The target was the Primase C-terminal 1 domain-containing protein: MQRGGEGRLMFDDRPDFRPNLTPREIFQLGSFGGTYWRPIYSSVLSMELSDQHLEFEEWWEGIPSSFLTSEVYDKSVNRFGVKSGTSLEMWESKGWISSEDPYGWVQWYCRFFSGRRGPDDDRQIKRWKSFAGERGRFRSQLIKKVIAREAGFDDDSVSPVIRQSLQHWGYRLTESDFDKAALRLWEKSF

The starting binder was a nanobody, numbered here sequentially along its chain: QVQLQESGGGLVQAGGSLRLSCAASGSDFIIKAVDWDRQAPGKQRELVATILGRDVANYADSVKGRFTISRDNAKNTVYLQMNSLKPEDTAVYYCNAGITFSDGSRRYYWGQGTQVTVSS

Folding the sequences together gives this model.
Amino acid sequence: MQRGGEGRLMFDDRPDFRPNLTPREIFQLGSFGGTYWRPIYSSVLSMELSDQHLEFEEWWEGIPSSFLTSEVYDKSVNRFGVKSGTSLEMWESKGWISSEDPYGWVQWYCRFFSGRRGPDDDRQIKRWKSFAGERGRFRSQLIKKVIAREAGFDDDSVSPVIRQSLQHWGYRLTESDFDKAALRLWEKSF
Amino acid sequence: QVQLQESGGGLVQAGGSLRLSCAASGSDFIIKAVDWDRQAPGKQRELVATILGRDVANYADSVKGRFTISRDNAKNTVYLQMNSLKPEDTAVYYCNAGITFSDGSRRYYWGQGTQVTVSS
Repeated sequence: MQRGGEGRLMFDDRPDFRPNLTPREIFQLGSFGGTYWRPIYSSVLSMELSDQHLEFEEWWEGIPSSFLTSEVYDKSVNRFGVKSGTSLEMWESKGWISSEDPYGWVQWYCRFFSGRRGPDDDRQIKRWKSFAGERGRFRSQLIKKVIAREAGFDDDSVSPVIRQSLQHWGYRLTESDFDKAALRLWEKSF
Repeated sequence: QVQLQESGGGLVQAGGSLRLSCAASGSDFIIKAVDWDRQAPGKQRELVATILGRDVANYADSVKGRFTISRDNAKNTVYLQMNSLKPEDTAVYYCNAGITFSDGSRRYYWGQGTQVTVSS
């Protein structure tokens, strides 16, 4: 894994997976209302899980526990000050949670980032692409709203819920990504 | 190169105890996390217990209160103490370890498995 401009992360074996926030950065910036690593009961594993963030303990140095393991969702922990996302229980009920990663996509991302490779990687990368990829639903929606408001790509007042959602997927809109997509949209209108 | 060696399996009467060991061979690494999985004949492999940093342990419902996972960092060894064993605990037990090397890289390794048979 190499890191390029604007925080871009590059995985040689998966060039189609291009997040630009590390696992540490997702949590350091404030995500999931501080609750991602809370104690849970995993219906997929039939077990109680706690303190699973300790698999990557060194990554969280300096991050308060209220950003990692809180049992009460606090939107003020979130970088953009808003609630975003759906519950783990909902994901479990839809069959979207793998027994390999009972906490969901971010747990998968932590393990992938640290070097794990496995058969579920294609599904997890496809999911990232559909929301946060170049043509992903959340990235596309954000770019269109920034254009419509005639705002800067980094104007946090534009679509903070979408920005919070993208952060949970390890992505933050960059100038180069915005400019490329805006040019593409302009060319289509002519 | 790291290898994991499980030991301590065998035949035991219901109500008995066994202690499994998972020893890592090699140098210049840290064991960060260890899972014990088991696979019974005709069933899928299932997670039994985990141990994480600061020796935090989690257990499957089917073994909670009977099994204890622990770690001896001086010996690079993780243990699974299995008490009050039942015939349904009969399985091949595998350890899976997340190992961090001195260059910061992490690799995940499986042991070869050790058979536990609990007779009624």

All structures and binding effects described here are model predictions, and none was measured in an experiment.

The first variant, Y59N in the binder's CDR2, had an unfavorable predicted effect on binding. Y59 had only grazed the target's M47 and E48, and asparagine grazed M47 alone, while binder V56 lost contact with target L54. Such faint contacts explain little, but the aromatic ring may have helped support CDR2.

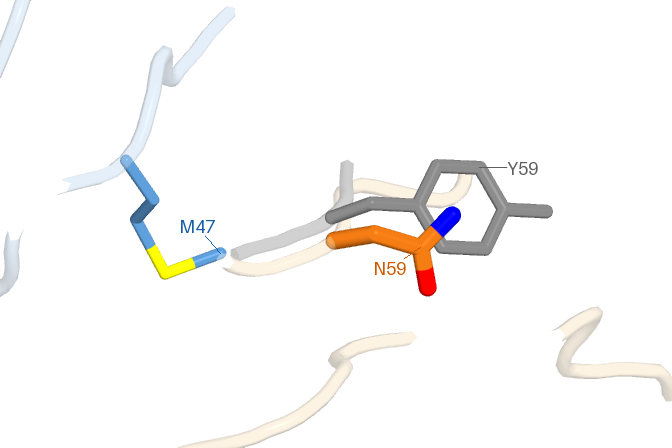
Y59N beside target M47, with the old side chain in gray, the new one in orange and the target's residues in blue. The close-ups each come from a single predicted structure, whose polar contacts are dashed; only those that persist from model to model count as bonds in the text.

Versus the running best, still the starting design, the N58D variant was predicted to be a far weaker binder. N58 in CDR2 had rested against target L49 and hydrogen-bonded to the backbone of S50. With aspartate, the binder could not be placed reliably on the target. Aspartate cannot donate a hydrogen bond as an amide does, and its negative charge may have been unwelcome near the target's acidic E48.

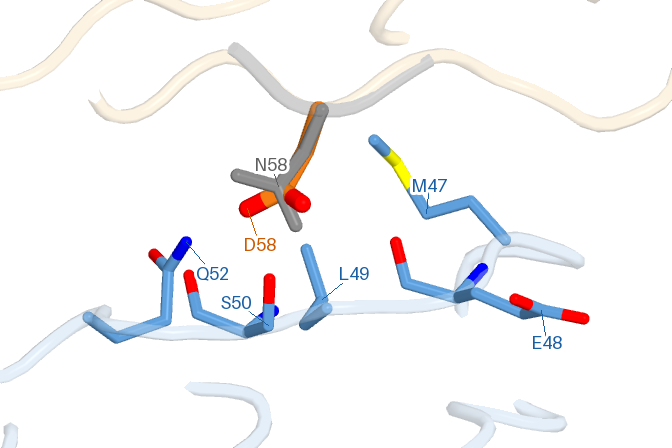
N58D laid onto the earlier design's pose, with target M47, E48, L49, S50 and Q52.

For the binder carrying G53F and Y108Q, the modelled association was disfavored relative to the running best. G53 in CDR2 had brushed target L54 and E57, while Y108 in CDR3 had hydrogen-bonded to target E55 and leaned on R116. Neither replacement held a stable contact, and the binder's L52, V56 and R106 shifted or lost contacts too. Either the added bulk at 53 or the missing ring at 108 could have been responsible.

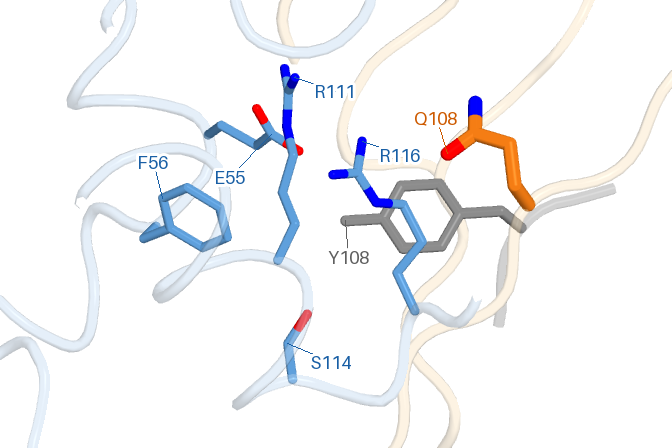
Y108Q with target E55, F56, R111, S114 and R116.

With A33K in the binder's CDR1, predicted binding improved, and this variant became the running best. Alanine had hardly reached target E55, whereas lysine lay against it, as did the neighboring binder residue K32. The gain came although K33 sat near the target's like-charged R111 and binder R54 lost its salt bridge to E57. Closer contact with E55 plausibly outweighed those costs.

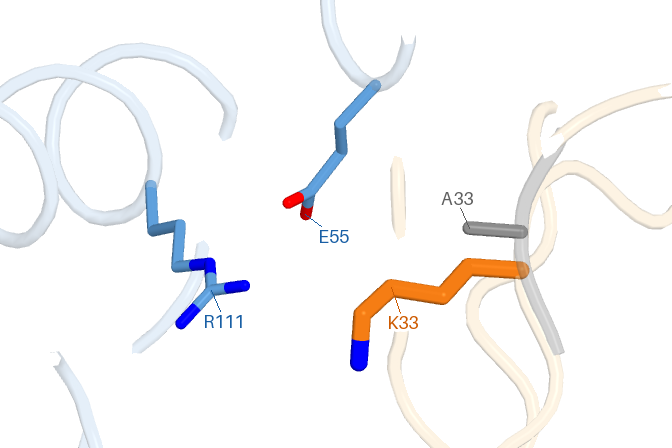
A33K with target E55 and R111.

Adding G53P was expected to make the binder bind better, and it too was carried forward. Glycine had no lasting target contact in the running best, while proline nestled against target L54 and E57. Binder R54 regained its contact with L54 and its salt bridge to E57, and N58 gained a hydrogen bond to S50, though K32 left E55. The compact, rigid ring probably both filled space and steadied CDR2.

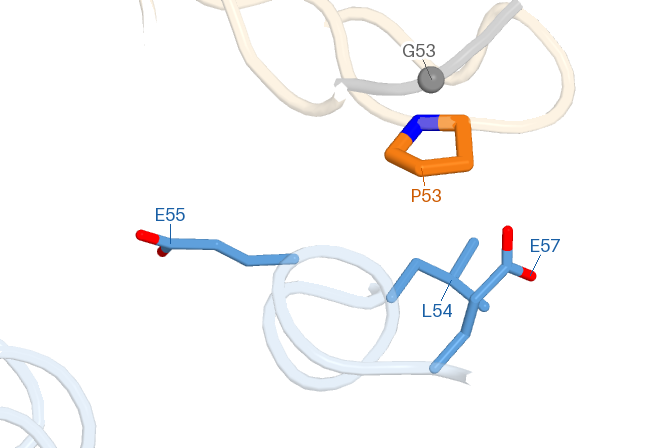
G53P with target L54, E55 and E57.

In terms of predicted binding, K33M with R106N left the binder on par with the running best, and the pair was not kept. Methionine preserved the contact with target E55 without placing a positive charge near R111. In CDR3, R106 had formed a salt bridge with target E58, hydrogen-bonded to the E55 backbone and touched F56 and S114; asparagine retained only S114. Binder K32 also lost a salt bridge to E57. Either these losses mattered little or the two mutations offset each other.

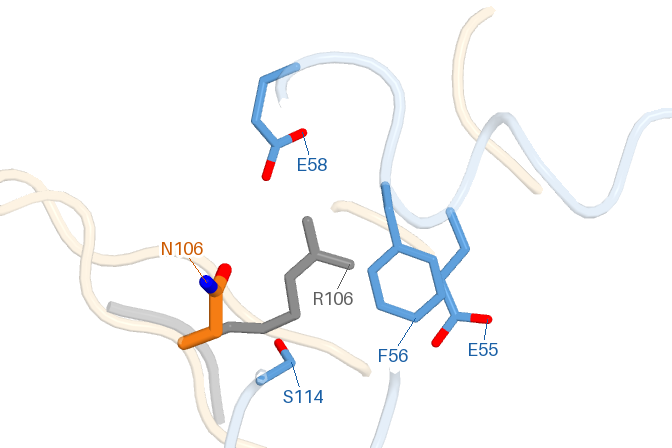
R106N with target E55, F56, E58 and S114.

N58Q had essentially no computed effect on binding and was not adopted. Like asparagine, glutamine touched target L49 and hydrogen-bonded to S50, including its backbone, and to Q52. Binder V56 and A60 lost contact with target D51 and M47, respectively. Set beside N58D, this suggested that a neutral amide mattered more than its exact length.

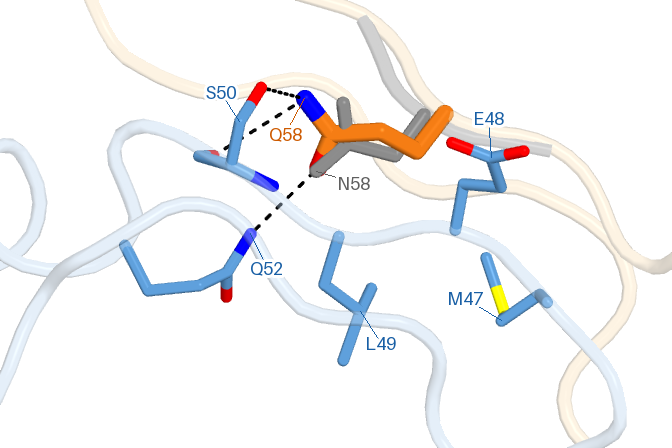
N58Q with target M47, E48, L49, S50 and Q52.

Versus the running best, the variant with G98H and R106N, both in CDR3, was predicted to be the stronger binder, and it took over. G98 had made no stable contact, whereas histidine hydrogen-bonded to target E55 and lay against E55 and F56. N106 again kept only S114, binder Y108 gained contact with R111, and K32 lost its salt bridge to E57. Histidine may have taken over the patch that arginine vacated, but neither mutation was tested alone, so the gain belongs to the pair.

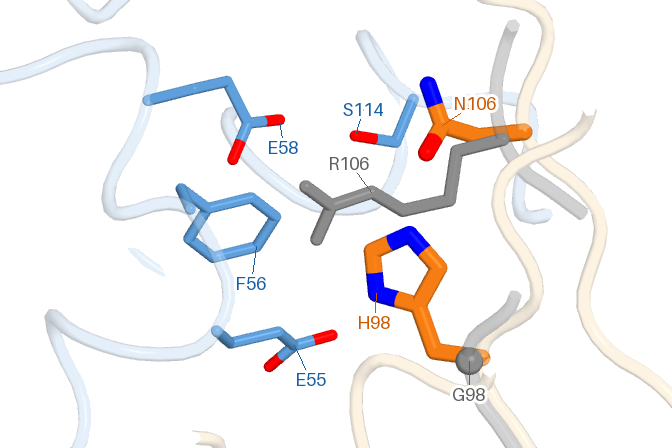
G98H and R106N with target E55, F56, E58 and S114.

For the binder carrying N58Q on this new background, the modelled association was on par with the running best, so N58 stayed. Glutamine kept the L49 contact and the hydrogen bonds to target S50 and Q52, and also pressed against S50. Binder L52 slipped off E55, and V56 off D51 and L54. The longer amide seemed to do the same job while slightly displacing its neighbors.

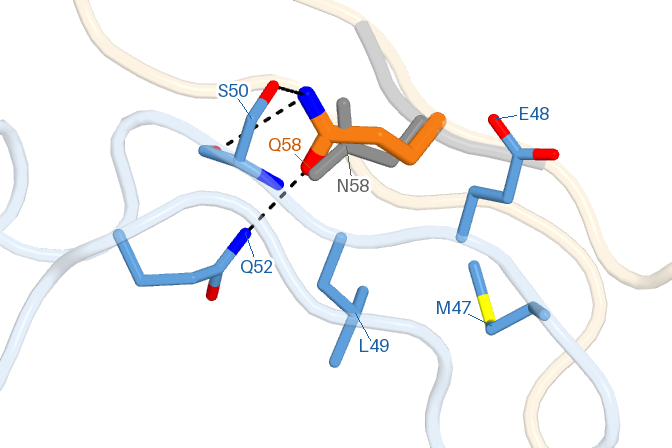
N58Q with target M47, E48, L49, S50 and Q52.

With K33E in the binder, predicted binding worsened. Lysine had lain against target E55, close to R111. Glutamate formed a salt bridge with R111 but brought its own negative charge near E55, and binder N58 lost its hydrogen bond to Q52. Suiting E55 apparently mattered more here than pairing with R111.

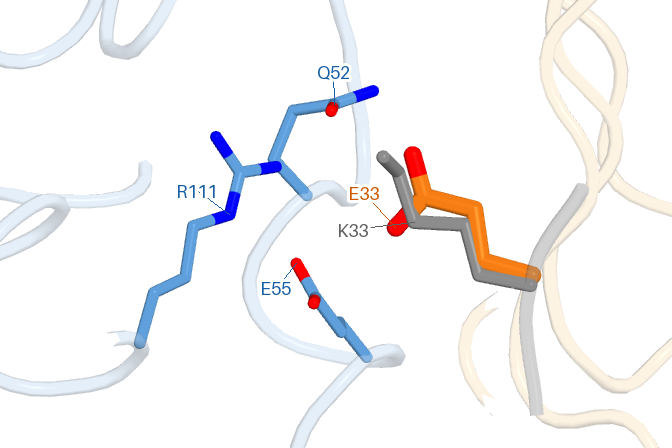
K33E with target Q52, E55 and R111.

P53Y together with Y59F was expected to make the binder bind worse. Proline had fitted against target L54 and E57, but tyrosine only skimmed E57. F59 brushed M47 and E48 just as Y59 had. Binder V56 lost L54, and N58 lost a hydrogen bond to S50. The contact changes pointed toward position 53, where the earlier phenylalanine had also failed to settle, although this variant could not separate the two mutations.

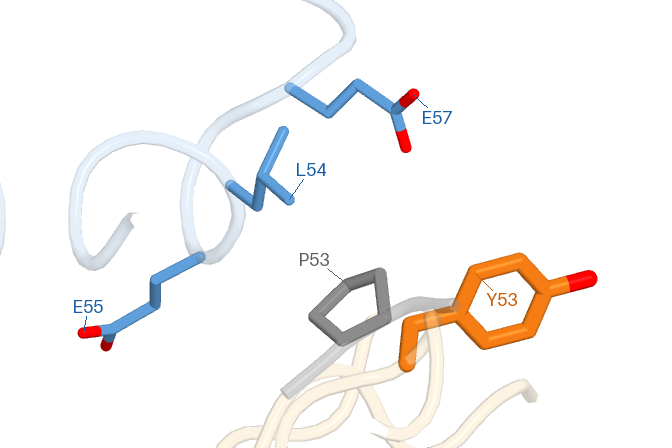
P53Y with target L54, E55 and E57.

In terms of predicted binding, V56A with Y108F left the binder level with the running best, which was retained. Alanine in CDR2 kept valine's contact with target D51 but not L54, and binder L52 also reached D51. Phenylalanine gave up tyrosine's hydrogen bond to E55, yet stayed against R111 and R116 and added S114 and G115. Broader ring contact may have compensated for the missing hydroxyl.

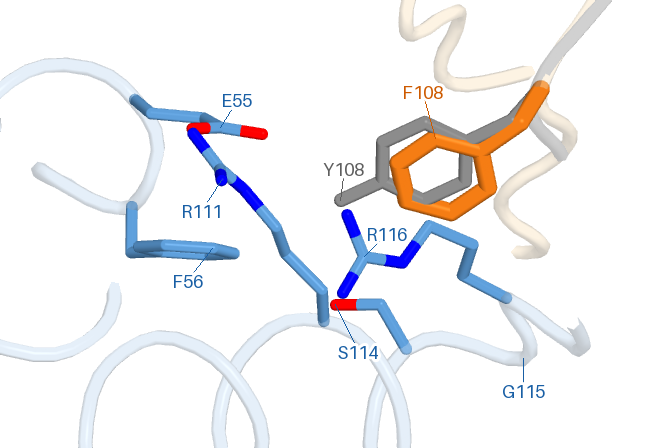
Y108F with target E55, F56, R111, S114, G115 and R116.

K33T had a roughly neutral computed effect on binding and was not kept. Threonine touched target E55 as lysine had, without a charge near R111, and binder L52 gained contact with D51. The earlier benefit of lysine over alanine therefore probably came from reaching E55 rather than from positive charge.

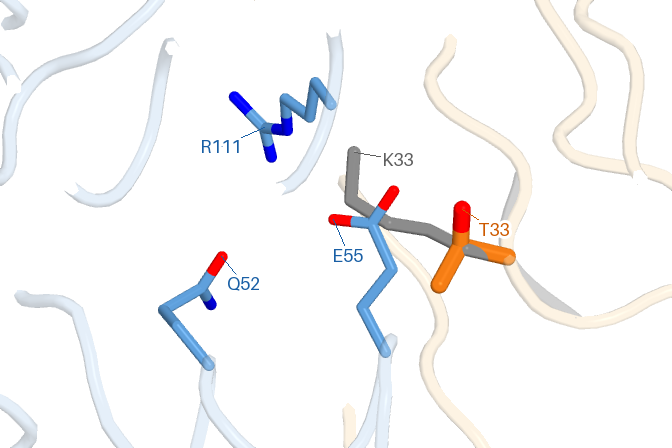
K33T with target Q52, E55 and R111.

Versus the running best, the Y59F variant was predicted to be about as good a binder, and Y59 remained. Both rings made only glancing contact with target M47 and E48. The hydroxyl thus appeared dispensable, which suggested that Y59N had suffered from losing the ring and made P53Y the likely cause of its pair's decline.

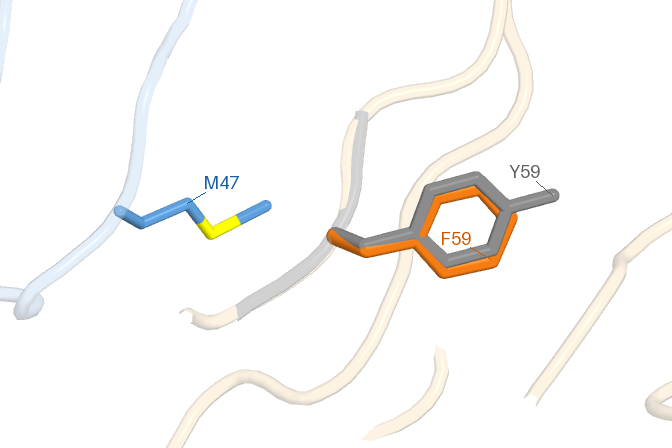
Y59F beside target M47.

For the binder carrying K33M and R54K, the modelled association was comparable to that of the running best, and neither mutation was adopted. Methionine again stood in for lysine against target E55. In CDR2, K54 preserved arginine's salt bridge to target E57 but not its contact with L54, suggesting that either positive side chain could serve.

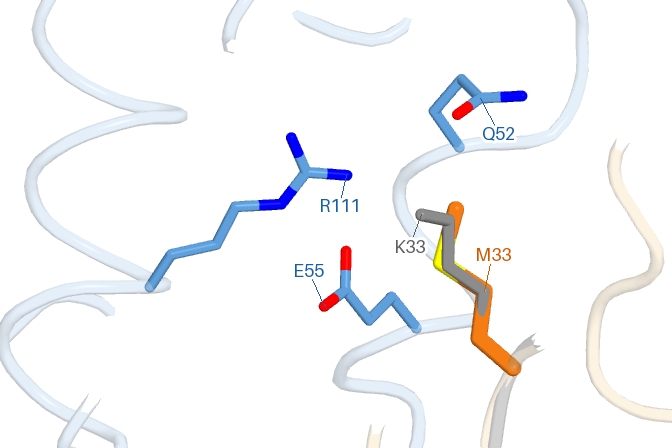
K33M with target Q52, E55 and R111.

The best design overall carried A33K, G53P, G98H and R106N. It was predicted to bind far better than the starting nanobody, with a confidently modelled interface: QVQLQESGGGLVQAGGSLRLSCAASGSDFIIKKVDWDRQAPGKQRELVATILPRDVANYADSVKGRFTISRDNAKNTVYLQMNSLKPEDTAVYYCNAHITFSDGSNRYYWGQGTQVTVSS

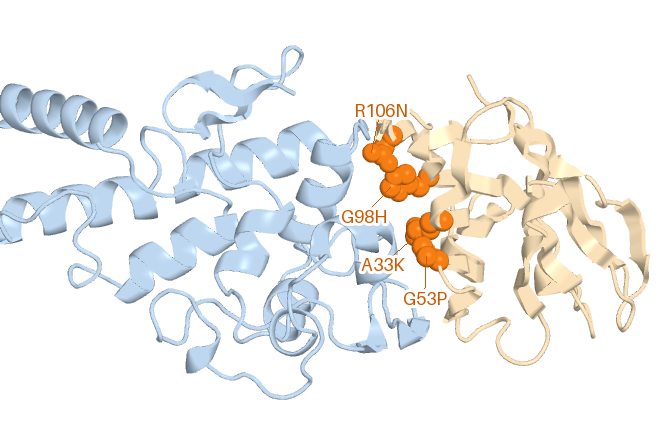
The whole final complex, with the target in pale blue, the binder in pale orange and the side chains that differ from the start as orange spheres.

The predictions favored a binder built around the target's acidic helical stretch, especially E55. Binder L52, H98 and Y108 met that residue, as did position 33, where lysine, threonine or methionine appeared suitable. H98 was favored in combination with N106. Positive side chains at binder positions 32 and 54 paired with target E58 and E57, and proline at 53 fitted against L54 and E57. Position 58 favored a neutral amide for hydrogen bonding to target S50 and Q52. An aromatic ring suited 59, and probably also 108, beside target R111 and R116. The framework's L47 against target L45 and M47, and D61 against Y41 and S46, completed the interface but were never varied. The predictions argued against acidic residues at 33 and especially 58, against large aromatics at 53, and against trading the ring at 59, and possibly 108, for an amide.